# Mutating a helical minibinder against ribosomal protein bS20

The target is bS20, a protein of the bacterial small ribosomal subunit.

Target sequence: MAKSKSAIKRHKQSLKRRTRNRHVRSSVRSAIKEVRSALENRNTEEAGKVLSKAASVISRAGSKGVVHRKTVARKVARLSRAVHKAAPGSA

The site is a long, mostly helical surface. Its middle is hydrophobic, including V28, I32, L51, I58, V76, L79 and V83, and is bordered by basic residues such as R10, R17, R25, R29, R36 and K75.

The starting binder has 67 residues: PPLGPEGREALERRAERERMRRFFVRMMREFIGLLRWAARLTGSRRLERTYETSARELPIEVARLAA

Here is the predicted structure of the unmutated complex.
Amino acid sequence: MAKSKSAIKRHKQSLKRRTRNRHVRSSVRSAIKEVRSALENRNTEEAGKVLSKAASVISRAGSKGVVHRKTVARKVARLSRAVHKAAPGSA
Amino acid sequence: PPLGPEGREALERRAERERMRRFFVRMMREFIGLLRWAARLTGSRRLERTYETSARELPIEVARLAA
């Protein structure tokens, strides 16, 4: 049966949304993996830097109104910056 | 709302949004644990206390959001 123009448009938008969400999930997983790796190596200076990056990735992903309140994302970012500033050898 | 093509797409959109929400809750819990680990490595007592309080409260807030 023939599909309406609305149905075709909605299907294309659904695919676009799912693809974007898949990229967002991948980016968040990668950022957390980098943090875990730095901590396993006990490199506190690198850990501080990658924590700040990961907080930024998570905050941007959450700002789309998809998952959560921006307040939680901001708390995570603030805490990550605090660790970065406290890390030995931090510049 | 009927289960026509528009109704099915609305349900799929809601389900995808919920999957993303659950994914984010899991990732936030993991990240908070990593923040606590990093705080312990810095040796700063003040920072450790800040993260202990946040680490207890943030998972509760995140779990409530997922409910």
């Amino acid at each position: 049966m023939a599909k309406s123009k609305s149905a075709i448009k909605r299907h294309k938008q659904s695919l676009k949304r799912r693809t974007r969400n898949r990229h967002v999930r991948s980016s968040v997983r990668s950022a957390i993996k980098e943090v875990r790796s730095a901590l396993e190596n006990r490199n506190t200076e690198e850990a501080g830097k990658v924590l700040s990056k990961a907080a930024s990735v998570i905050s941007r992903a959450g700002s789309k109104g998809v998952v959560h309140r921006k307040t939680v994302a901001r708390k995570v970012a603030r805490l990550s910056r605090a660790v970065h500033k406290a890390a030995p050898g931090s510049a | 709302p009927p289960l026509g093509p528009e109704g099915r797409e609305a349900l799929e959109r809601r389900a995808e949004r919920e999957r993303m929400r659950r994914f984010f809750v899991r990732m936030m819990r993991e990240f908070i644990g990593l923040l606590r680990w990093a705080a312990r490595l810095t040796g700063s007592r003040r920072l450790e206390r800040t993260y202990e309080t946040s680490a207890r409260e943030l998972p509760i807030e995140v779990a409530r959001l997922a409910a």

Its first helix runs along the site, presenting acidic, aliphatic and aromatic side chains, while its second lies against the target stretch from K75 to V83. All structures and binding outcomes here are computational predictions, and none has been measured. Each variant is made from the running best and compared with it, and mutations always refer to the binder.

1. F24W is predicted to bind far worse. Binder F24, in the first helix, sits against target I58, A61 and V67, and with tryptophan there the binder can no longer be placed reliably. The likely reason is that this hydrophobic recess fits a phenyl ring but lacks room for an indole. F24 stays.

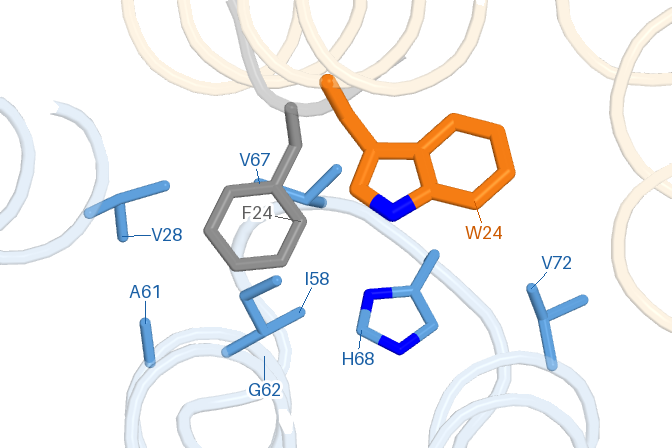
F24W laid onto the earlier design's pose, with the old side chain gray, the new one orange and target residues, including I58, A61 and V67, blue. In every panel, a dashed line is a polar contact in that particular model; the description keeps to bonds found in a majority of the models.

2. T50S leaves the modelled interface about as good as before. Threonine at this second-helix position only grazes target L79, and serine does the same. The lost methyl group appears to contribute little, and the starting design remains the running best.

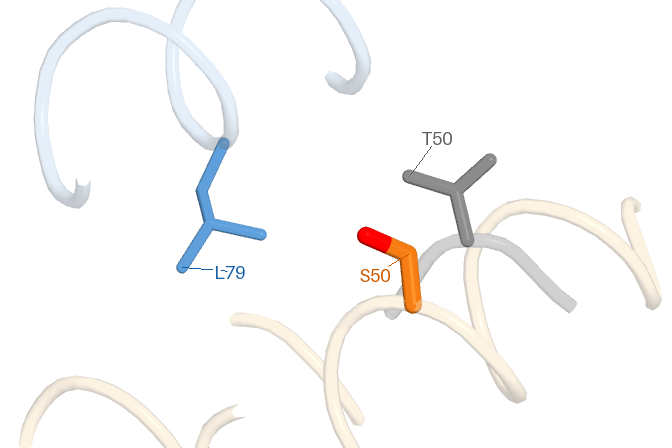
T50S beside target L79.

3. A38K makes no appreciable difference to predicted binding. Alanine, late in the first helix, scarcely reaches the target, whereas lysine lies against target L39, G48 and L51. Other contacts shift, with binder F31 losing target V76 and binder L35 losing target L79, so gains and losses may cancel. The mutation is not kept.

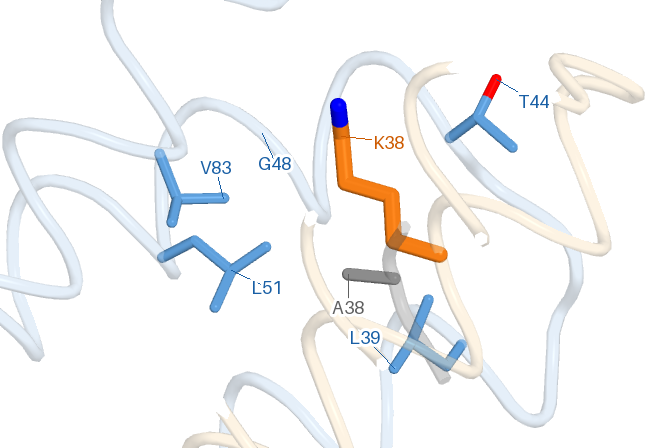
A38K among target L39, T44, G48, L51 and V83.

4. With M27E, the modelled interface improves. Both side chains rest on target V28 and I32 from the middle of the first helix, so the local contacts do not explain the gain. A carboxylate may suit the basic surroundings, which include target R29, but it makes no salt bridge in the model. Among several shifts elsewhere, binder R17 picks up target H68, and target V76 exchanges binder F31 for F24. This variant becomes the running best.

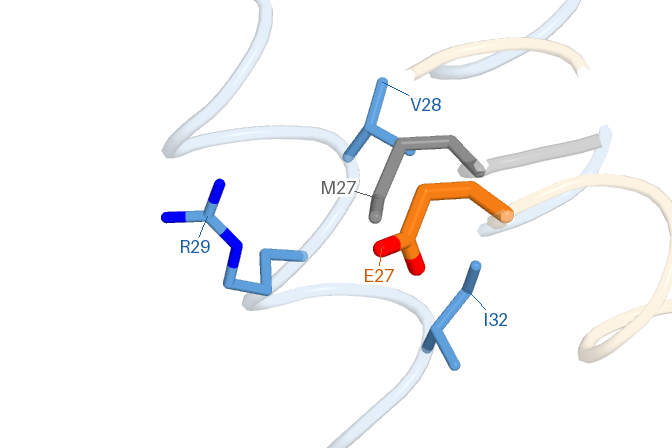
M27E with target V28, R29 and I32.

5. F31G makes the modelled interaction far weaker. In the running best, this first-helix ring lies at the heart of the hydrophobic surface, touching target L51, A54, A55, I58 and L79. The glycine variant yields no trustworthy arrangement of the complex. Removing the ring probably leaves a large cavity, and glycine may also loosen the helix. F31 is retained.

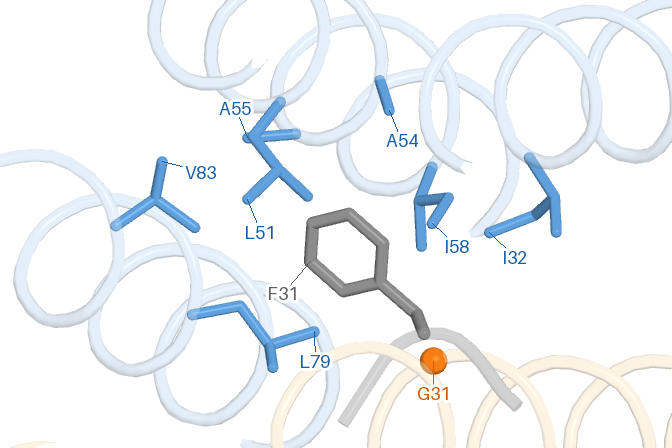
F31G with surrounding target residues, including L51, A54, A55, I58 and L79.

6. L34V + L35I is predicted to bind about as well as the running best. In the first helix, the shorter V34 keeps target V35 and R36 but loses L39, while binder I35 adds target L79 to the existing contact with V83. Both side chains remain aliphatic, which may be why the pair is tolerated, although their separate effects are unknown. Neither is carried forward.

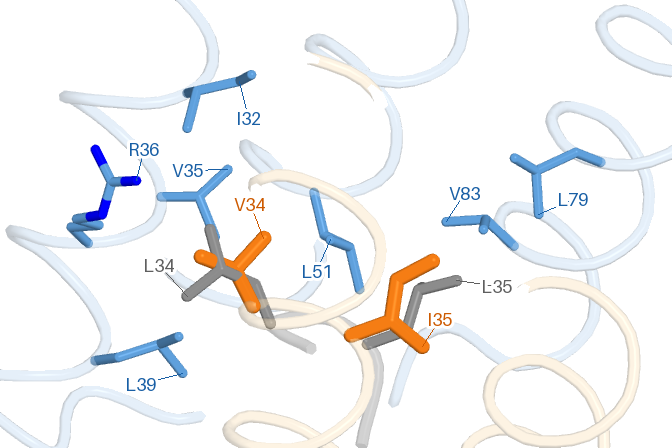
L34V + L35I facing target V35, R36, L39, L79 and V83.

7. With F23L, the modelled interface deteriorates sharply. Binder F23, in the first helix, lies against target R25 and V28, and the leucine variant has no dependable binding geometry. A flat ring can cover both an arginine side chain and a neighbouring valine, and leucine presumably cannot supply that surface despite being hydrophobic. The phenylalanine stays.

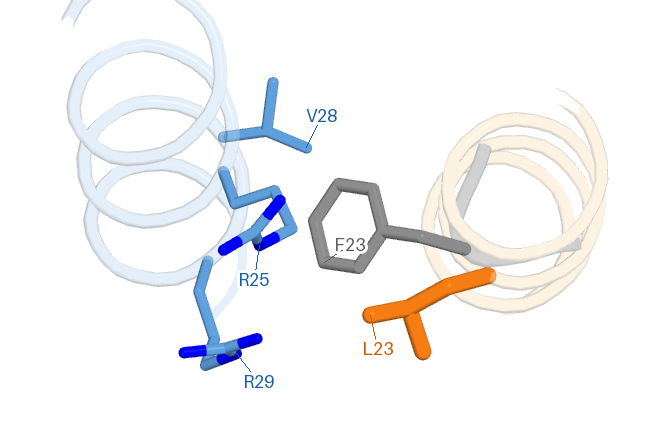
F23L laid onto the earlier design's pose, next to target R25, V28 and R29.

8. E27W leaves predicted binding essentially unchanged. Tryptophan keeps the contacts with target V28 and I32 and extends to R29, so this position has room for a large ring. Extra packing might make up for whatever the charge provided, but it brings no net advantage, and E27 remains.

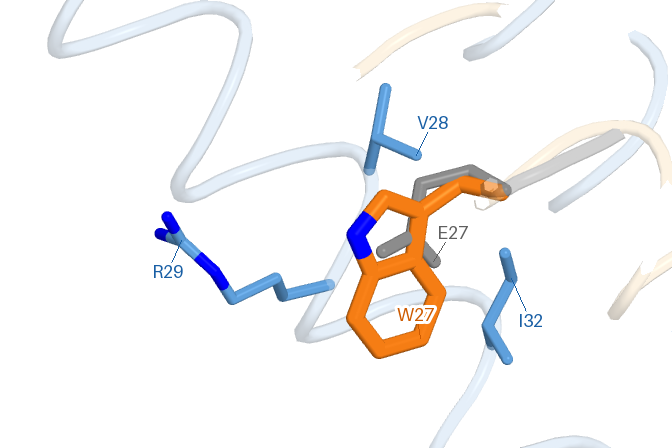
E27W alongside target V28, R29 and I32.

9. After R46V, the modelled interaction is about as strong as before. Near the start of the second helix, arginine and valine both touch target A86. This suggests that the contact needs neither a long side chain nor a positive charge. The running best keeps R46.

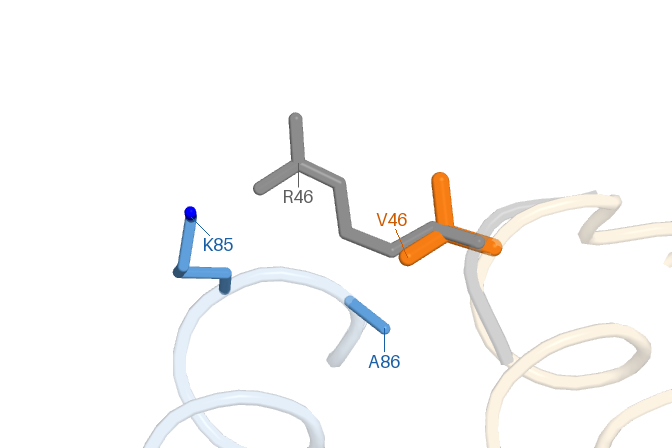
R46V near target K85 and A86.

10. E16W is predicted to bind worse. Binder E16, in the first helix, forms a hydrogen bond to target N21 and a salt bridge to R25, whereas tryptophan merely rests against N21. Bulk is apparently a poor substitute for those interactions on this polar, basic part of the site, and the mutation is dropped.

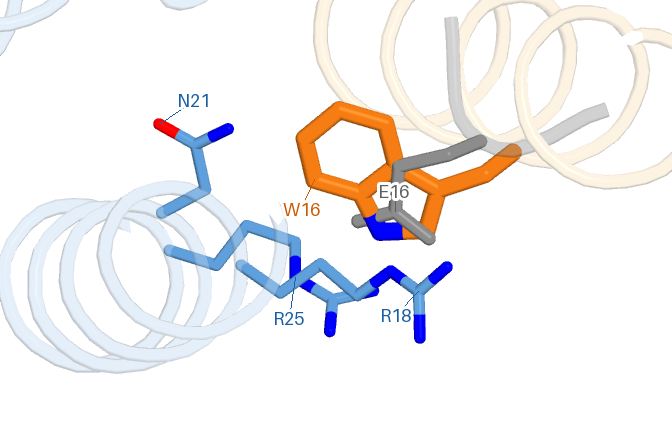
E16W with target R18, N21 and R25.

11. F23L + L34M gives a much weaker modelled interaction. Before the change, binder F23 covers target R25 and V28, and binder L34 meets target V35, R36 and L39. Afterwards the complex is too uncertain for contacts to be read. F23L alone was similarly damaging in variant 7 and could account for the loss, so all we learn about L34M is that it offers no rescue. Neither is kept.

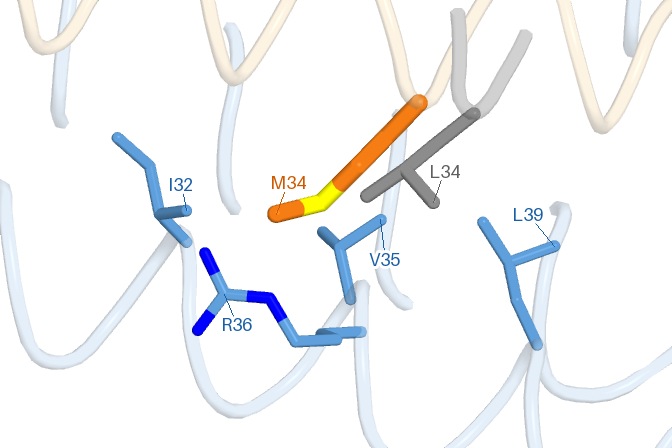
The L34M mutation with target I32, V35, R36 and L39.

12. T50I + L65M is predicted to bind better. Both lie in the second helix. Binder T50 touches target A82 in the running best, and isoleucine adds V83. Binder L65 only brushes target R69, while methionine settles against R69 and V72. Fuller nonpolar packing toward both ends of the helix is a plausible cause, though the credit cannot be assigned to either mutation. The gain comes even as binder R26 approaches the like-charged target R29. Both mutations join M27E in the running best.

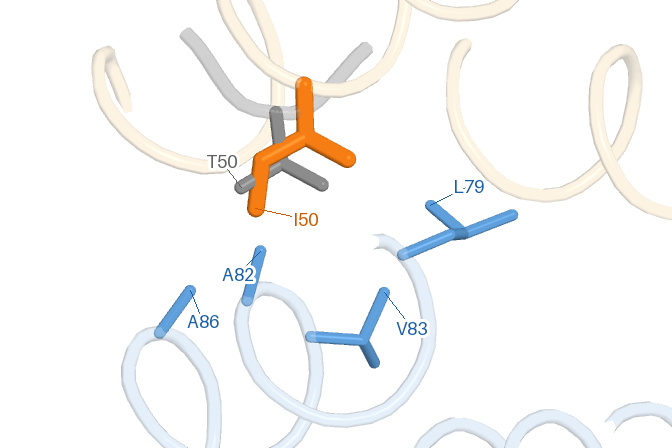
The T50I mutation with target L79, A82, V83 and A86.

13. With E6D + E16D, the modelled interface holds steady. Early in the first helix, D6 preserves the salt bridge to target R10. Binder D16 gives up the glutamate's hydrogen bond to target N21 and instead pairs with target R17. With several arginines nearby, a shorter acid can seemingly find another partner. The running best keeps both glutamates.

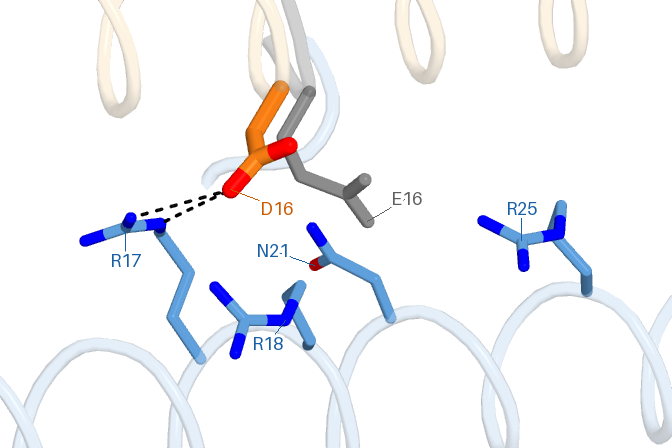
The E16D mutation among target R17, R18, N21 and R25.

14. E6A + E57Q is predicted to bind neither better nor worse. Alanine loses the salt bridge to target R10, and in the second helix glutamine turns a salt bridge with target K75 into a hydrogen bond. These peripheral charge pairs may be worth little, as is common where water competes for them, or a new backbone hydrogen bond between binder R64 and target R69 may compensate. The pair is not adopted.

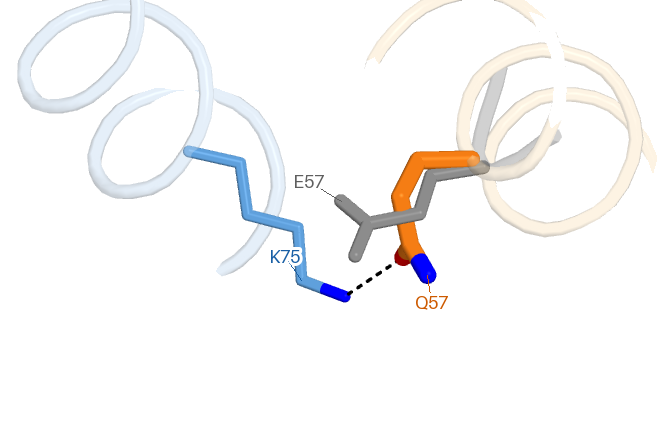
The E57Q mutation beside target K75.

15. E48R makes the modelled interaction stronger. Neither residue at this second-helix position has a persistent contact with the target, so direct contacts do not explain the result. Elsewhere, binder F31, L35 and L47 gain target I32, L79 and V83 respectively, while some other packing is lost, including binder F24 against target V76. The charge reversal may subtly change how the binder's helices sit, but that is conjecture. R48 is carried forward.

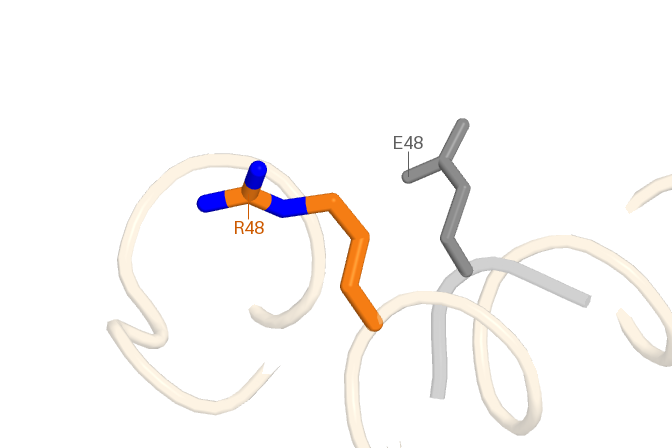
E48R, with no target residue close enough to be drawn.

16. With L47N + M65S, the modelled interface deteriorates. Binder L47 lies against target V83 and A86, whereas asparagine only skims A86. At the other end of the second helix, M65 meets target V67 and R69, while serine makes only glancing contact with R69 and V72. Binder F24 also loses target A61. Trading nonpolar packing for polar side chains probably causes the loss, but either mutation could dominate. Both are discarded.

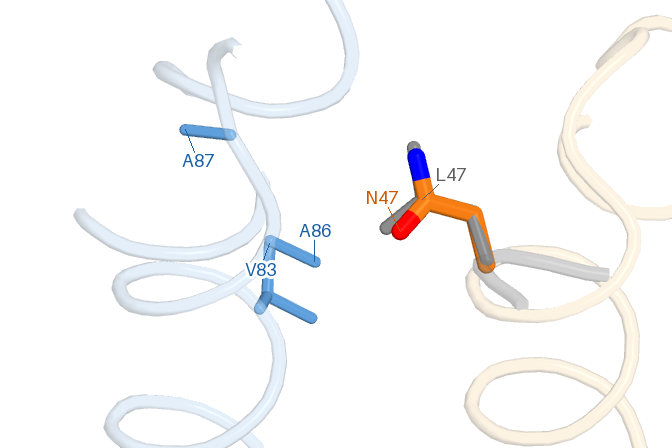
The L47N mutation near target V83, A86 and A87.

The overall best is variant 15, which carries M27E + E48R + T50I + L65M. It is predicted to bind far better than the starting design, and its interface is modelled with confidence.

Final sequence: PPLGPEGREALERRAERERMRRFFVREMREFIGLLRWAARLTGSRRLRRIYETSARELPIEVARMAA

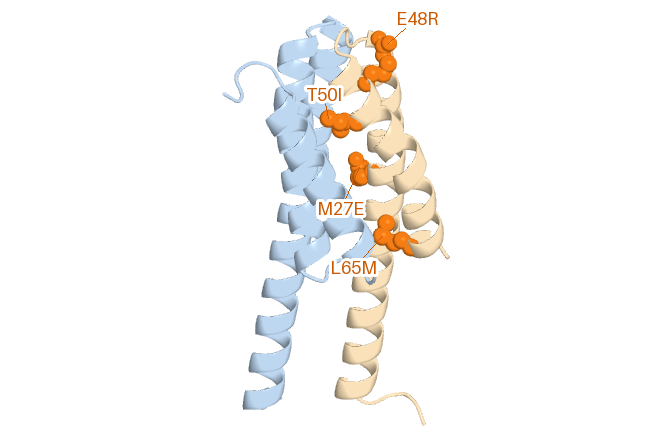
The whole final complex, with the target pale blue, the binder pale orange and the side chains that differ from the start as orange spheres.

Against this target, the predictions favor a first helix built around three phenylalanines: F23 over target R25 and V28, F24 against target A61 and V67, and F31 among target I32, L51, A55, I58 and L79. Around them, binder positions 34 and 35 accept a joint exchange of aliphatic side chains. Position 16 favors an acid that can reach the target's N21 or nearby arginines. At position 27, glutamate is predicted to do better than methionine, and tryptophan about as well as glutamate.

On the second helix, the predictions favor nonpolar side chains, with L47 and I50 facing the target's A82, V83 and A86 patch and M65 facing target V67 and R69, although that evidence comes from paired mutations. They also favor arginine over glutamate at position 48, for no reason evident from direct contacts. Binder positions 6, 38, 46 and 57 tolerate the changes tried without a predicted gain.

The changes to avoid, by these predictions, are leucine at 23, tryptophan at 24 and glycine at 31 above all, followed by tryptophan in place of the acid at 16 and polar side chains at 47 and 65 together.